Q: What is the target, and where does the binder sit on it?

A: It is an archaeal ACT domain-containing protein, possibly just one domain of it. The binder, a nanobody, sits along a strand and the neighbouring helical face, where hydrophobic side chains lie among charged ones.

Q: Here is the target sequence: MGMVESYRATIEWVGPAKLGTILLSAASRPGCSANLIETGGEVRLIVTIEDESIQSLRDTVDDLMVALADIEENDQ

And here is the starting nanobody: QLQLVESGGGLVQAGGSLRLSCTASGSMGTAGWFRQGPGKEREFVAVISRSGSMTYYVDSVKGRFTISRDNAKNTLYLQMNSLKSEDTAVYYCAAQDRGSREWDYWGKGTRVTVSS

Folding the sequences together gives this model.
């Protein structure tokens, strides 16, 4: 039951809540689910990506890592 | 040209731990660990962003392996806990140029053997 072969990846980020909200919005795309979890004075962003193709999964992870990192670097 | 050198591999019993290190000749962008088991294709293990704030793990190692980096030392780490026989592989350090999705730089690998 539910045995469709699929691949899953999880990206985690920890940082300030204001930036976490921006990153959450940027991670909202097809095939991805994103959640913020409060951890004391910071938040943890968890992005889960599922795909039936391992190559497509890798491409999505790479794109997200670059996009989210760019947002973080542009935030002071 | 960035050069990467791995260390810390060895023989360990299942359930044991190892810590791999990768020393780079200069600063790294996004960096990661890959592995290739006997008769298998090379696969992702873990990836970490340049700042260290963002990480990715393949599901089979999540909760057991921890990737980290020390940018002052140009060093990448992989802490491997609760090792299983299926973790047996040559582990490679790899790094991307900044802004690239290509894994441009690779170490020569360090062998990890997990005996059952």
């Amino acid at each position: 039951m539910g045995m469709v072969e699929s691949y899953r990846a999880t990206i985690e980020w920890v940082g300030p809540a204001k930036l976490g909200t921006i990153l959450l919005s940027a991670a909202s795309r097809p095939g991805c689910s994103a959640n913020l979890i409060e951890t004391g004075g910071e938040v943890r962003l968890i992005v889960t990506i599922e795909d039936e193709s391992i190559q497509s999964l890798r491409d999505t992870v790479d794109d997200l890592m670059v996009a989210l990192a760019d947002i973080e670097e542009n935030d002071q | 040209q960035l050069q990467l050198v791995e260390s810390g591999g060895g023989l360990v019993q299942a359930g044991g731990s190892l810590r791999l290190s990768c020393t780079a000749s200069g600063s790294m962008g996004t960096a990661g660990w890959f592995r290739q088991g006997p008769g298998k294709e090379r696969e992702f293990v873990a990836v970490i962003s340049r700042s260290g704030s963002m990480t990715y793990y393949v599901d089979s190692v999540k909760g057991r392996f921890t990737i980290s980096r020390d940018n002052a030392k140009n060093t990448l780490y992989l802490q491997m806990n609760s090792l299983k026989s299926e973790d047996t592989a040559v582990y490679y350090c790899a790094a991307q140029d900044r802004g690239s999705r290509e894994w441009d730089y690779w170490g020569k690998g360090t062998r990890v053997t997990v005996s059952s």

How should I read the results?

A: Every structure and every change in binding is a computed prediction, with no measurement behind it. Each step makes one substitution in the parent, the best design so far. Numbering is sequential along each chain and follows no antibody scheme.

Q: After S to H at position 51, does the binder attach better?

A: No, it is predicted to attach about as before. Serine only grazes target E72 and histidine only grazes target E73, so neither seems to contribute much. A new contact between binder F34 and target R58 brings no clear benefit, and S51 stays.

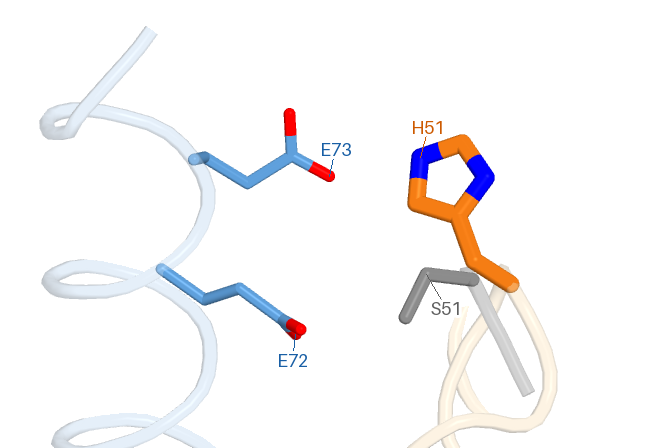
S to H at position 51 near target E72 and E73, with the old side chain gray, the new one orange and target residues blue. The close-ups each come from a single predicted structure, whose polar contacts are dashed; the discussion ignores those that don't recur across predictions.

Q: Does S to T at position 53 make it stickier?

A: No, it is modelled as about equally sticky. Threonine keeps serine's hydroxyl and both hydrogen bonds, one backbone to backbone with target V14 and one to target E72. The parent is unchanged.

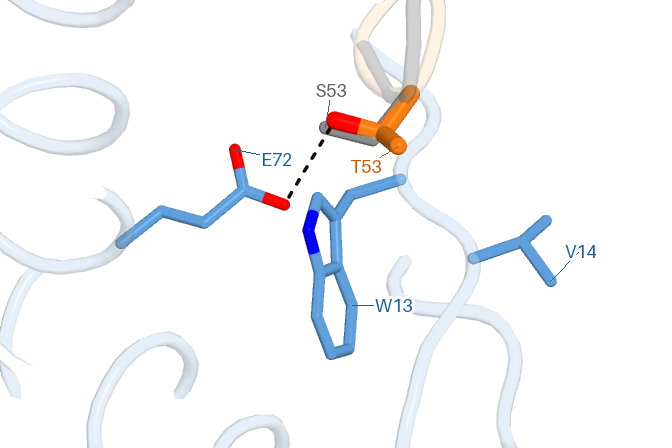
S to T at position 53, with target W13, V14 and E72.

Q: Would M to L at position 54 compromise the hold?

A: Unlikely; the predicted hold stays about the same. Methionine nestles against target I11, W13, M65 and L68. Leucine trades I11 for A69, apparently an even exchange within this hydrophobic patch, and is not adopted.

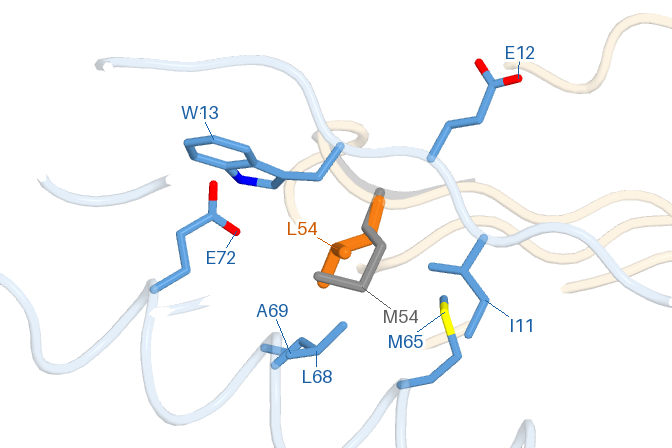
M to L at position 54, among target I11, W13, M65, L68 and A69.

Q: I only have budget for variants that improve binding. Does Y to V at position 56 qualify?

A: It qualifies; predicted binding rises sharply, making this the new parent. Tyrosine lies against target A9 and V61, whereas valine meets I11, V61 and M65. The compact, branched side chain probably fits better between strand and helix. The gain comes even though binder R50 loses its salt bridge to target E73.

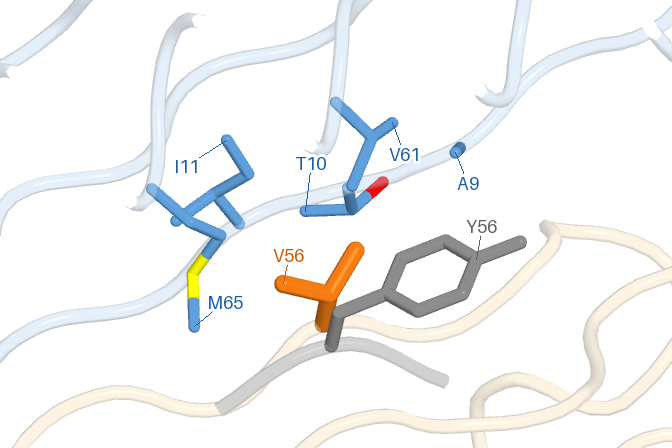
Y to V at position 56, with target A9, I11, V61 and M65.

Q: Would T to Y at position 55 be a step backward?

A: Yes, computed binding worsens. Tyrosine keeps threonine's backbone hydrogen bond with target E12, packs against that residue and adds hydrogen bonds to target E12 and R44. Binder R50 also regains its salt bridge. These contacts do not explain the decline, and T55 stays.

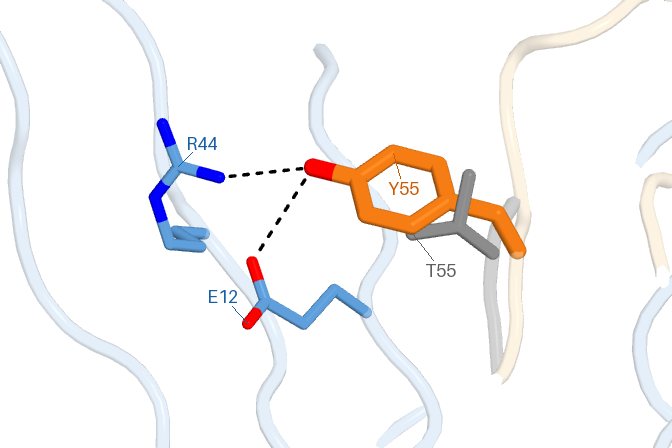
T to Y at position 55, beside target E12 and R44.

Q: With V56 in place, does S to T at position 53 help the binder attach?

A: No, predicted attachment is about as before. The hydrogen bond to target E72 survives, the backbone bond to target V14 disappears, and binder R50 again pairs with target E73. Threonine is not kept.

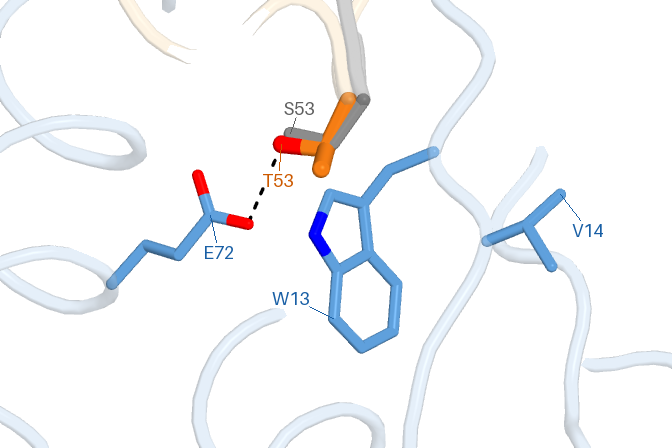
S to T at position 53 in the V56 parent, with target W13, V14 and E72.

Q: Is the binder stickier with S to P at position 53?

A: No, it is expected to be less sticky. Proline rests against target W13 and E72 but loses both of serine's hydrogen bonds, while binder R50 recovers its salt bridge. Proline's rigid ring and missing backbone NH may suit this loop poorly.

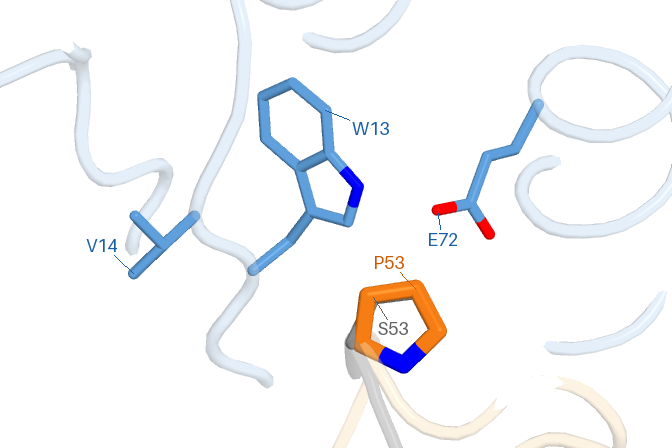
S to P at position 53, with target W13, V14 and E72.

Q: Is M to D at position 54 likely to compromise the hold?

A: Yes, the predicted hold is severely weakened. No reliable bound arrangement emerges, so aspartate's contacts are unknown. Burying a charge in the hydrophobic patch that methionine occupies would probably be costly.

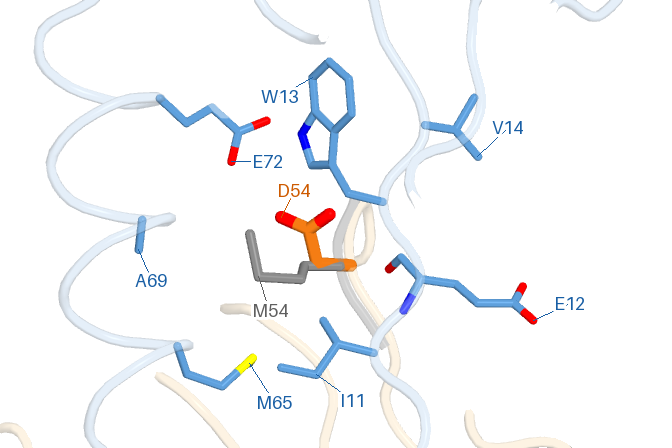
M to D at position 54, laid onto the parent's pose, near target I11, W13, M65 and E72.

Q: Does T to H at position 55 earn a place in my budget?

A: It doesn't; predicted binding goes down. Histidine retains the backbone bond with target E12 and adds packing against it, so no lost contact accounts for this. Since tyrosine also does worse, threonine's preference for a strand conformation may matter more than extra contact.

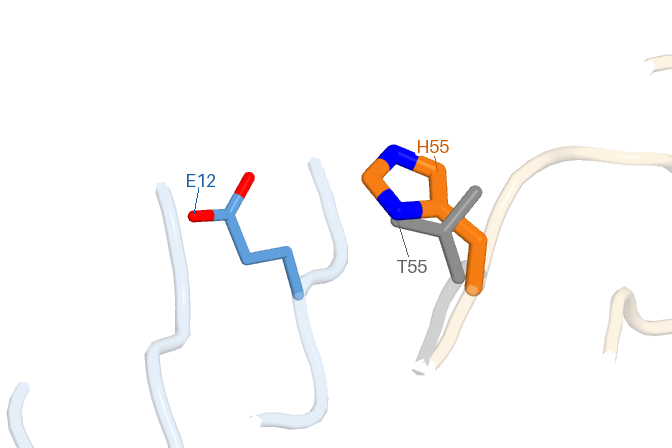
T to H at position 55, beside target E12.

Q: Would M to Y at position 54 set the binder back?

A: Yes, modelled binding worsens greatly. Tyrosine still touches target W13, M65 and L68 but loses I11, while binder V47 gains contact with target M65. Leucine loses I11 harmlessly, so a likelier cause is a poor fit for the hydroxyl-tipped ring in these nonpolar surroundings.

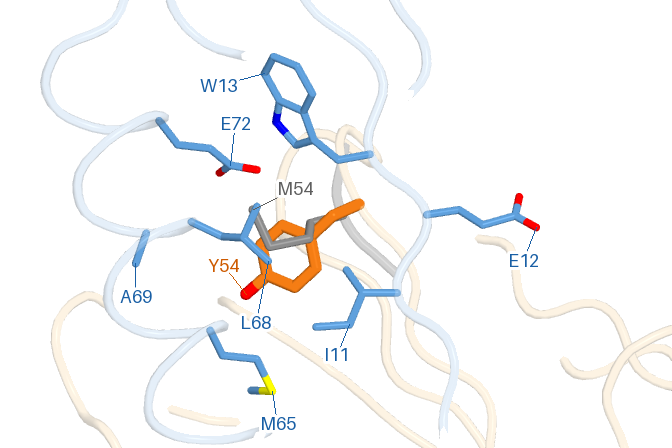
M to Y at position 54, among target I11, W13, M65 and L68.

Q: Does it attach better after M to W at position 54?

A: No, it is predicted to attach far less well. Tryptophan keeps target W13 and M65, reaches A69 and hydrogen bonds to E72, but gives up I11 and L68. Binder V47 again meets target M65. The double ring may be too bulky to settle into the patch, and M54 stays.

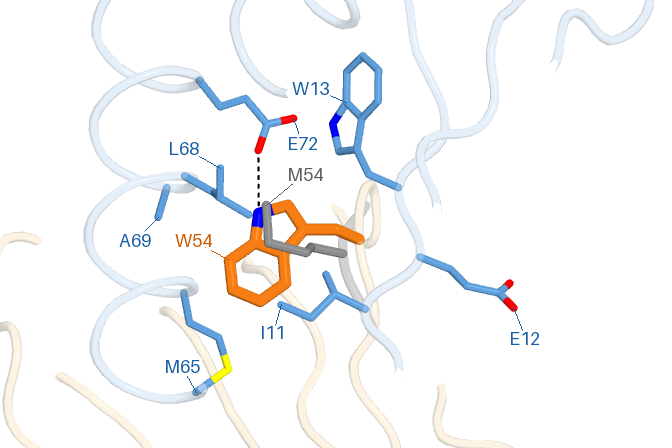
M to W at position 54, among target I11, W13, M65, L68, A69 and E72.

Q: Does W to Y at position 103 make it stickier?

A: No, it is about equally sticky in the prediction. Tryptophan hydrogen bonds to target D62, whereas tyrosine only brushes target R58 and D62. That bond seems dispensable here, though the parent keeps W103.

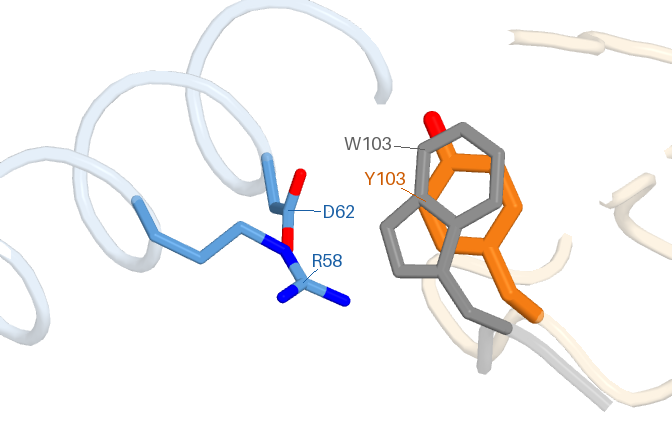
W to Y at position 103, near target R58 and D62.

Q: Would S to I at position 49 loosen the hold?

A: Unlikely; the computed hold is much the same. Serine skims target M65, and isoleucine skims both M65 and E72. Neither packs firmly, and S49 remains.

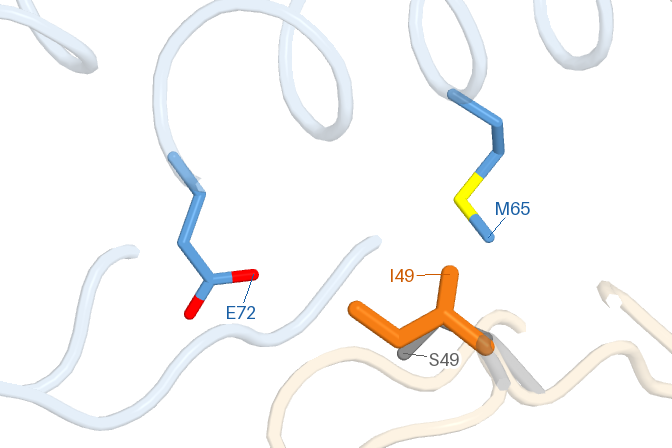
S to I at position 49, near target M65 and E72.

Q: Does S to K at position 53 qualify for the budget?

A: It does; predicted binding goes up, and K53 joins V56 in the parent. Serine's hydrogen bonds to target V14 and E72 give way to lysine packing against E72, and binder S51 gains a hydrogen bond to that glutamate. A positive charge plausibly suits this acidic end of the helix, although lysine forms no salt bridge.

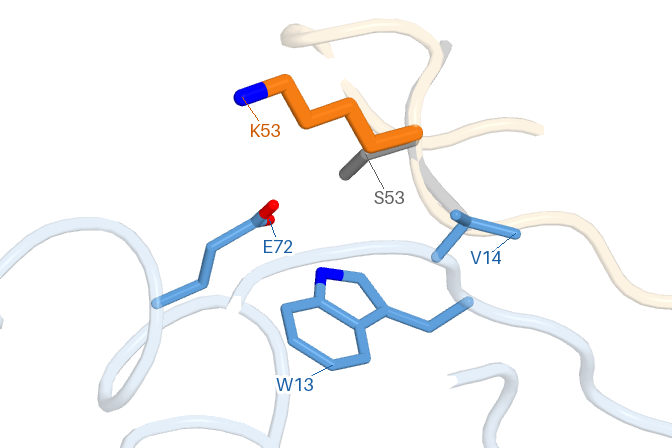
S to K at position 53, with target W13, V14 and E72.

Q: Is S to L at position 49 a step backward?

A: Yes, predicted binding is far worse. Serine makes only glancing contact with target M65 and E72. Leucine presses against target M65 and A69, while binder F44 loses contact with target R58 and V61. Isoleucine is tolerated in the earlier parent, so leucine's particular shape may be what shifts the binder.

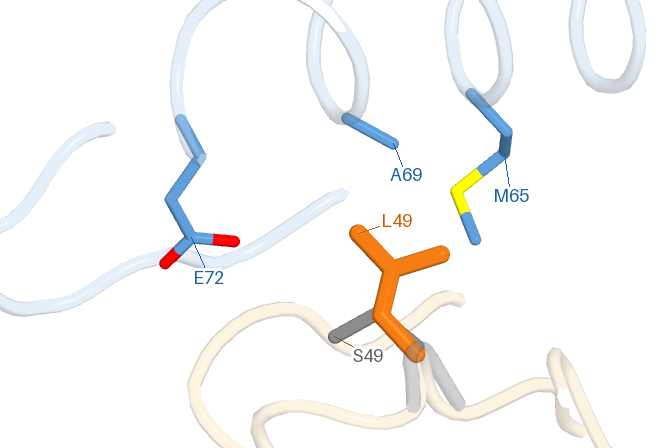
S to L at position 49, near target M65, A69 and E72.

Q: After V to W at position 56, is attachment better?

A: No, modelled attachment is much poorer. Tryptophan keeps target I11 and M65 but loses V61, and binder R101 loses its salt bridge to target D63. New contacts from binder S49, M54 and R101 to target E72, L23 and V66, respectively, do not compensate. Like the original tyrosine, it is probably too large here.

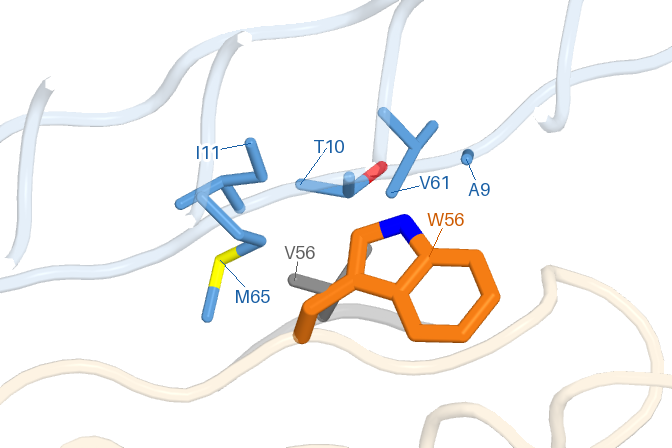
V to W at position 56, with target I11, V61 and M65.

Q: Does V to K at position 47 make the binder stickier?

A: No, it is predicted to be less sticky. Lysine keeps valine's contact with target M65 and adds a salt bridge to D62, and binder K53 gains a backbone bond with target V14. However, binder F44 comes away from target R58 and V61, and binder V56 from target M65. The lost packing seems to outweigh the polar gains.

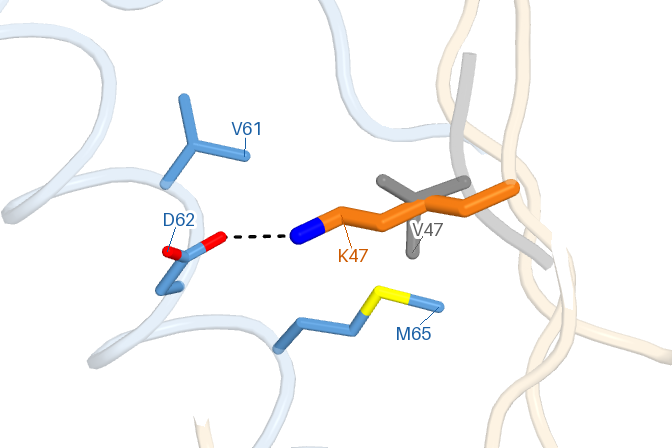
V to K at position 47, near target V61, D62 and M65.

Q: Would M to F at position 54 compromise the hold?

A: Unlikely; the predicted hold tightens, and F54 enters the parent. Phenylalanine gives up target I11, keeps W13, M65 and L68, and adds L23, A69 and E72. Binder K62 also gains a salt bridge to target E12. The ring probably fills the patch without tyrosine's hydroxyl or tryptophan's bulk, though those variants lack K53, so the comparison is imperfect.

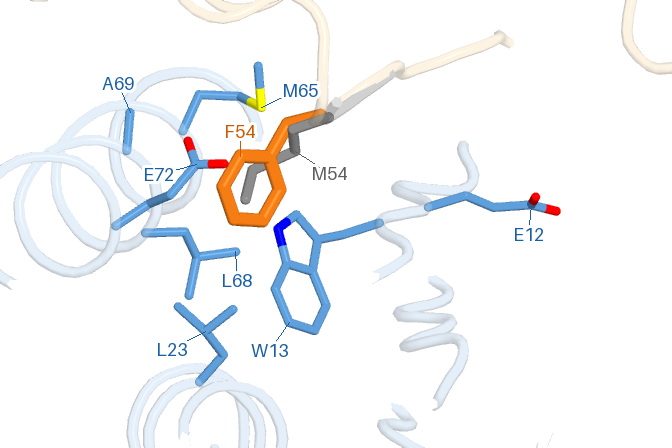
M to F at position 54, among target W13, L23, M65, L68, A69 and E72.

Q: Is W to L at position 103 worth my budget?

A: It isn't; computed binding drops steeply, so W103 stays. Tryptophan both packs against target D62 and hydrogen bonds to it, while leucine scarcely reaches target R58 and D62. Binder R101 also loses its salt bridges to target D59 and D63. Given the earlier tolerance of tyrosine, an aromatic ring may help position this loop.

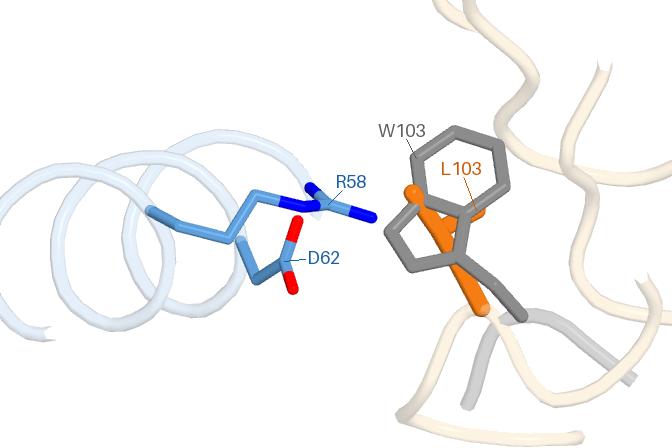
W to L at position 103, near target R58 and D62.

Q: Which design is best overall?

A: The one combining Y to V at position 56, S to K at position 53 and M to F at position 54. It is predicted to bind far better than the start, with a confidently modelled interface.

Its sequence is: QLQLVESGGGLVQAGGSLRLSCTASGSMGTAGWFRQGPGKEREFVAVISRSGKFTVYVDSVKGRFTISRDNAKNTLYLQMNSLKSEDTAVYYCAAQDRGSREWDYWGKGTRVTVSS

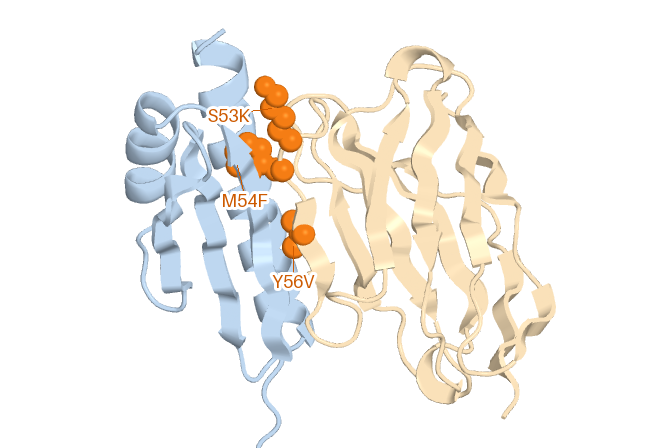
The whole final complex, with the target pale blue, the binder pale orange and the substituted side chains K53, F54 and V56 as orange spheres.

Q: What does this target want from a binder?

A: The predictions favor a closely fitted hydrophobic centre. That means a small branched side chain at binder position 56, against target I11, V61 and M65, and phenylalanine at position 54, in the patch around target W13 and L68. Alongside, binder T55, Y57 and D59 pair their backbones with target E12, T10 and R8, with threonine preferred over the rings tried at position 55.

Around that centre, they favor complementary charge, with binder K53 beside target E72, binder K62 and R98 paired with target E12 and E73, and binder R101 with target D59 and D63. They also favor an aromatic residue at binder position 103, near target D62.

They argue against aspartate, tyrosine or tryptophan at binder position 54, large rings at 56, proline at 53 and leucine at 103. Lysine at 47 and leucine at 49 are also best avoided, since each adds local contacts while binder F44 loses packing against the target helix.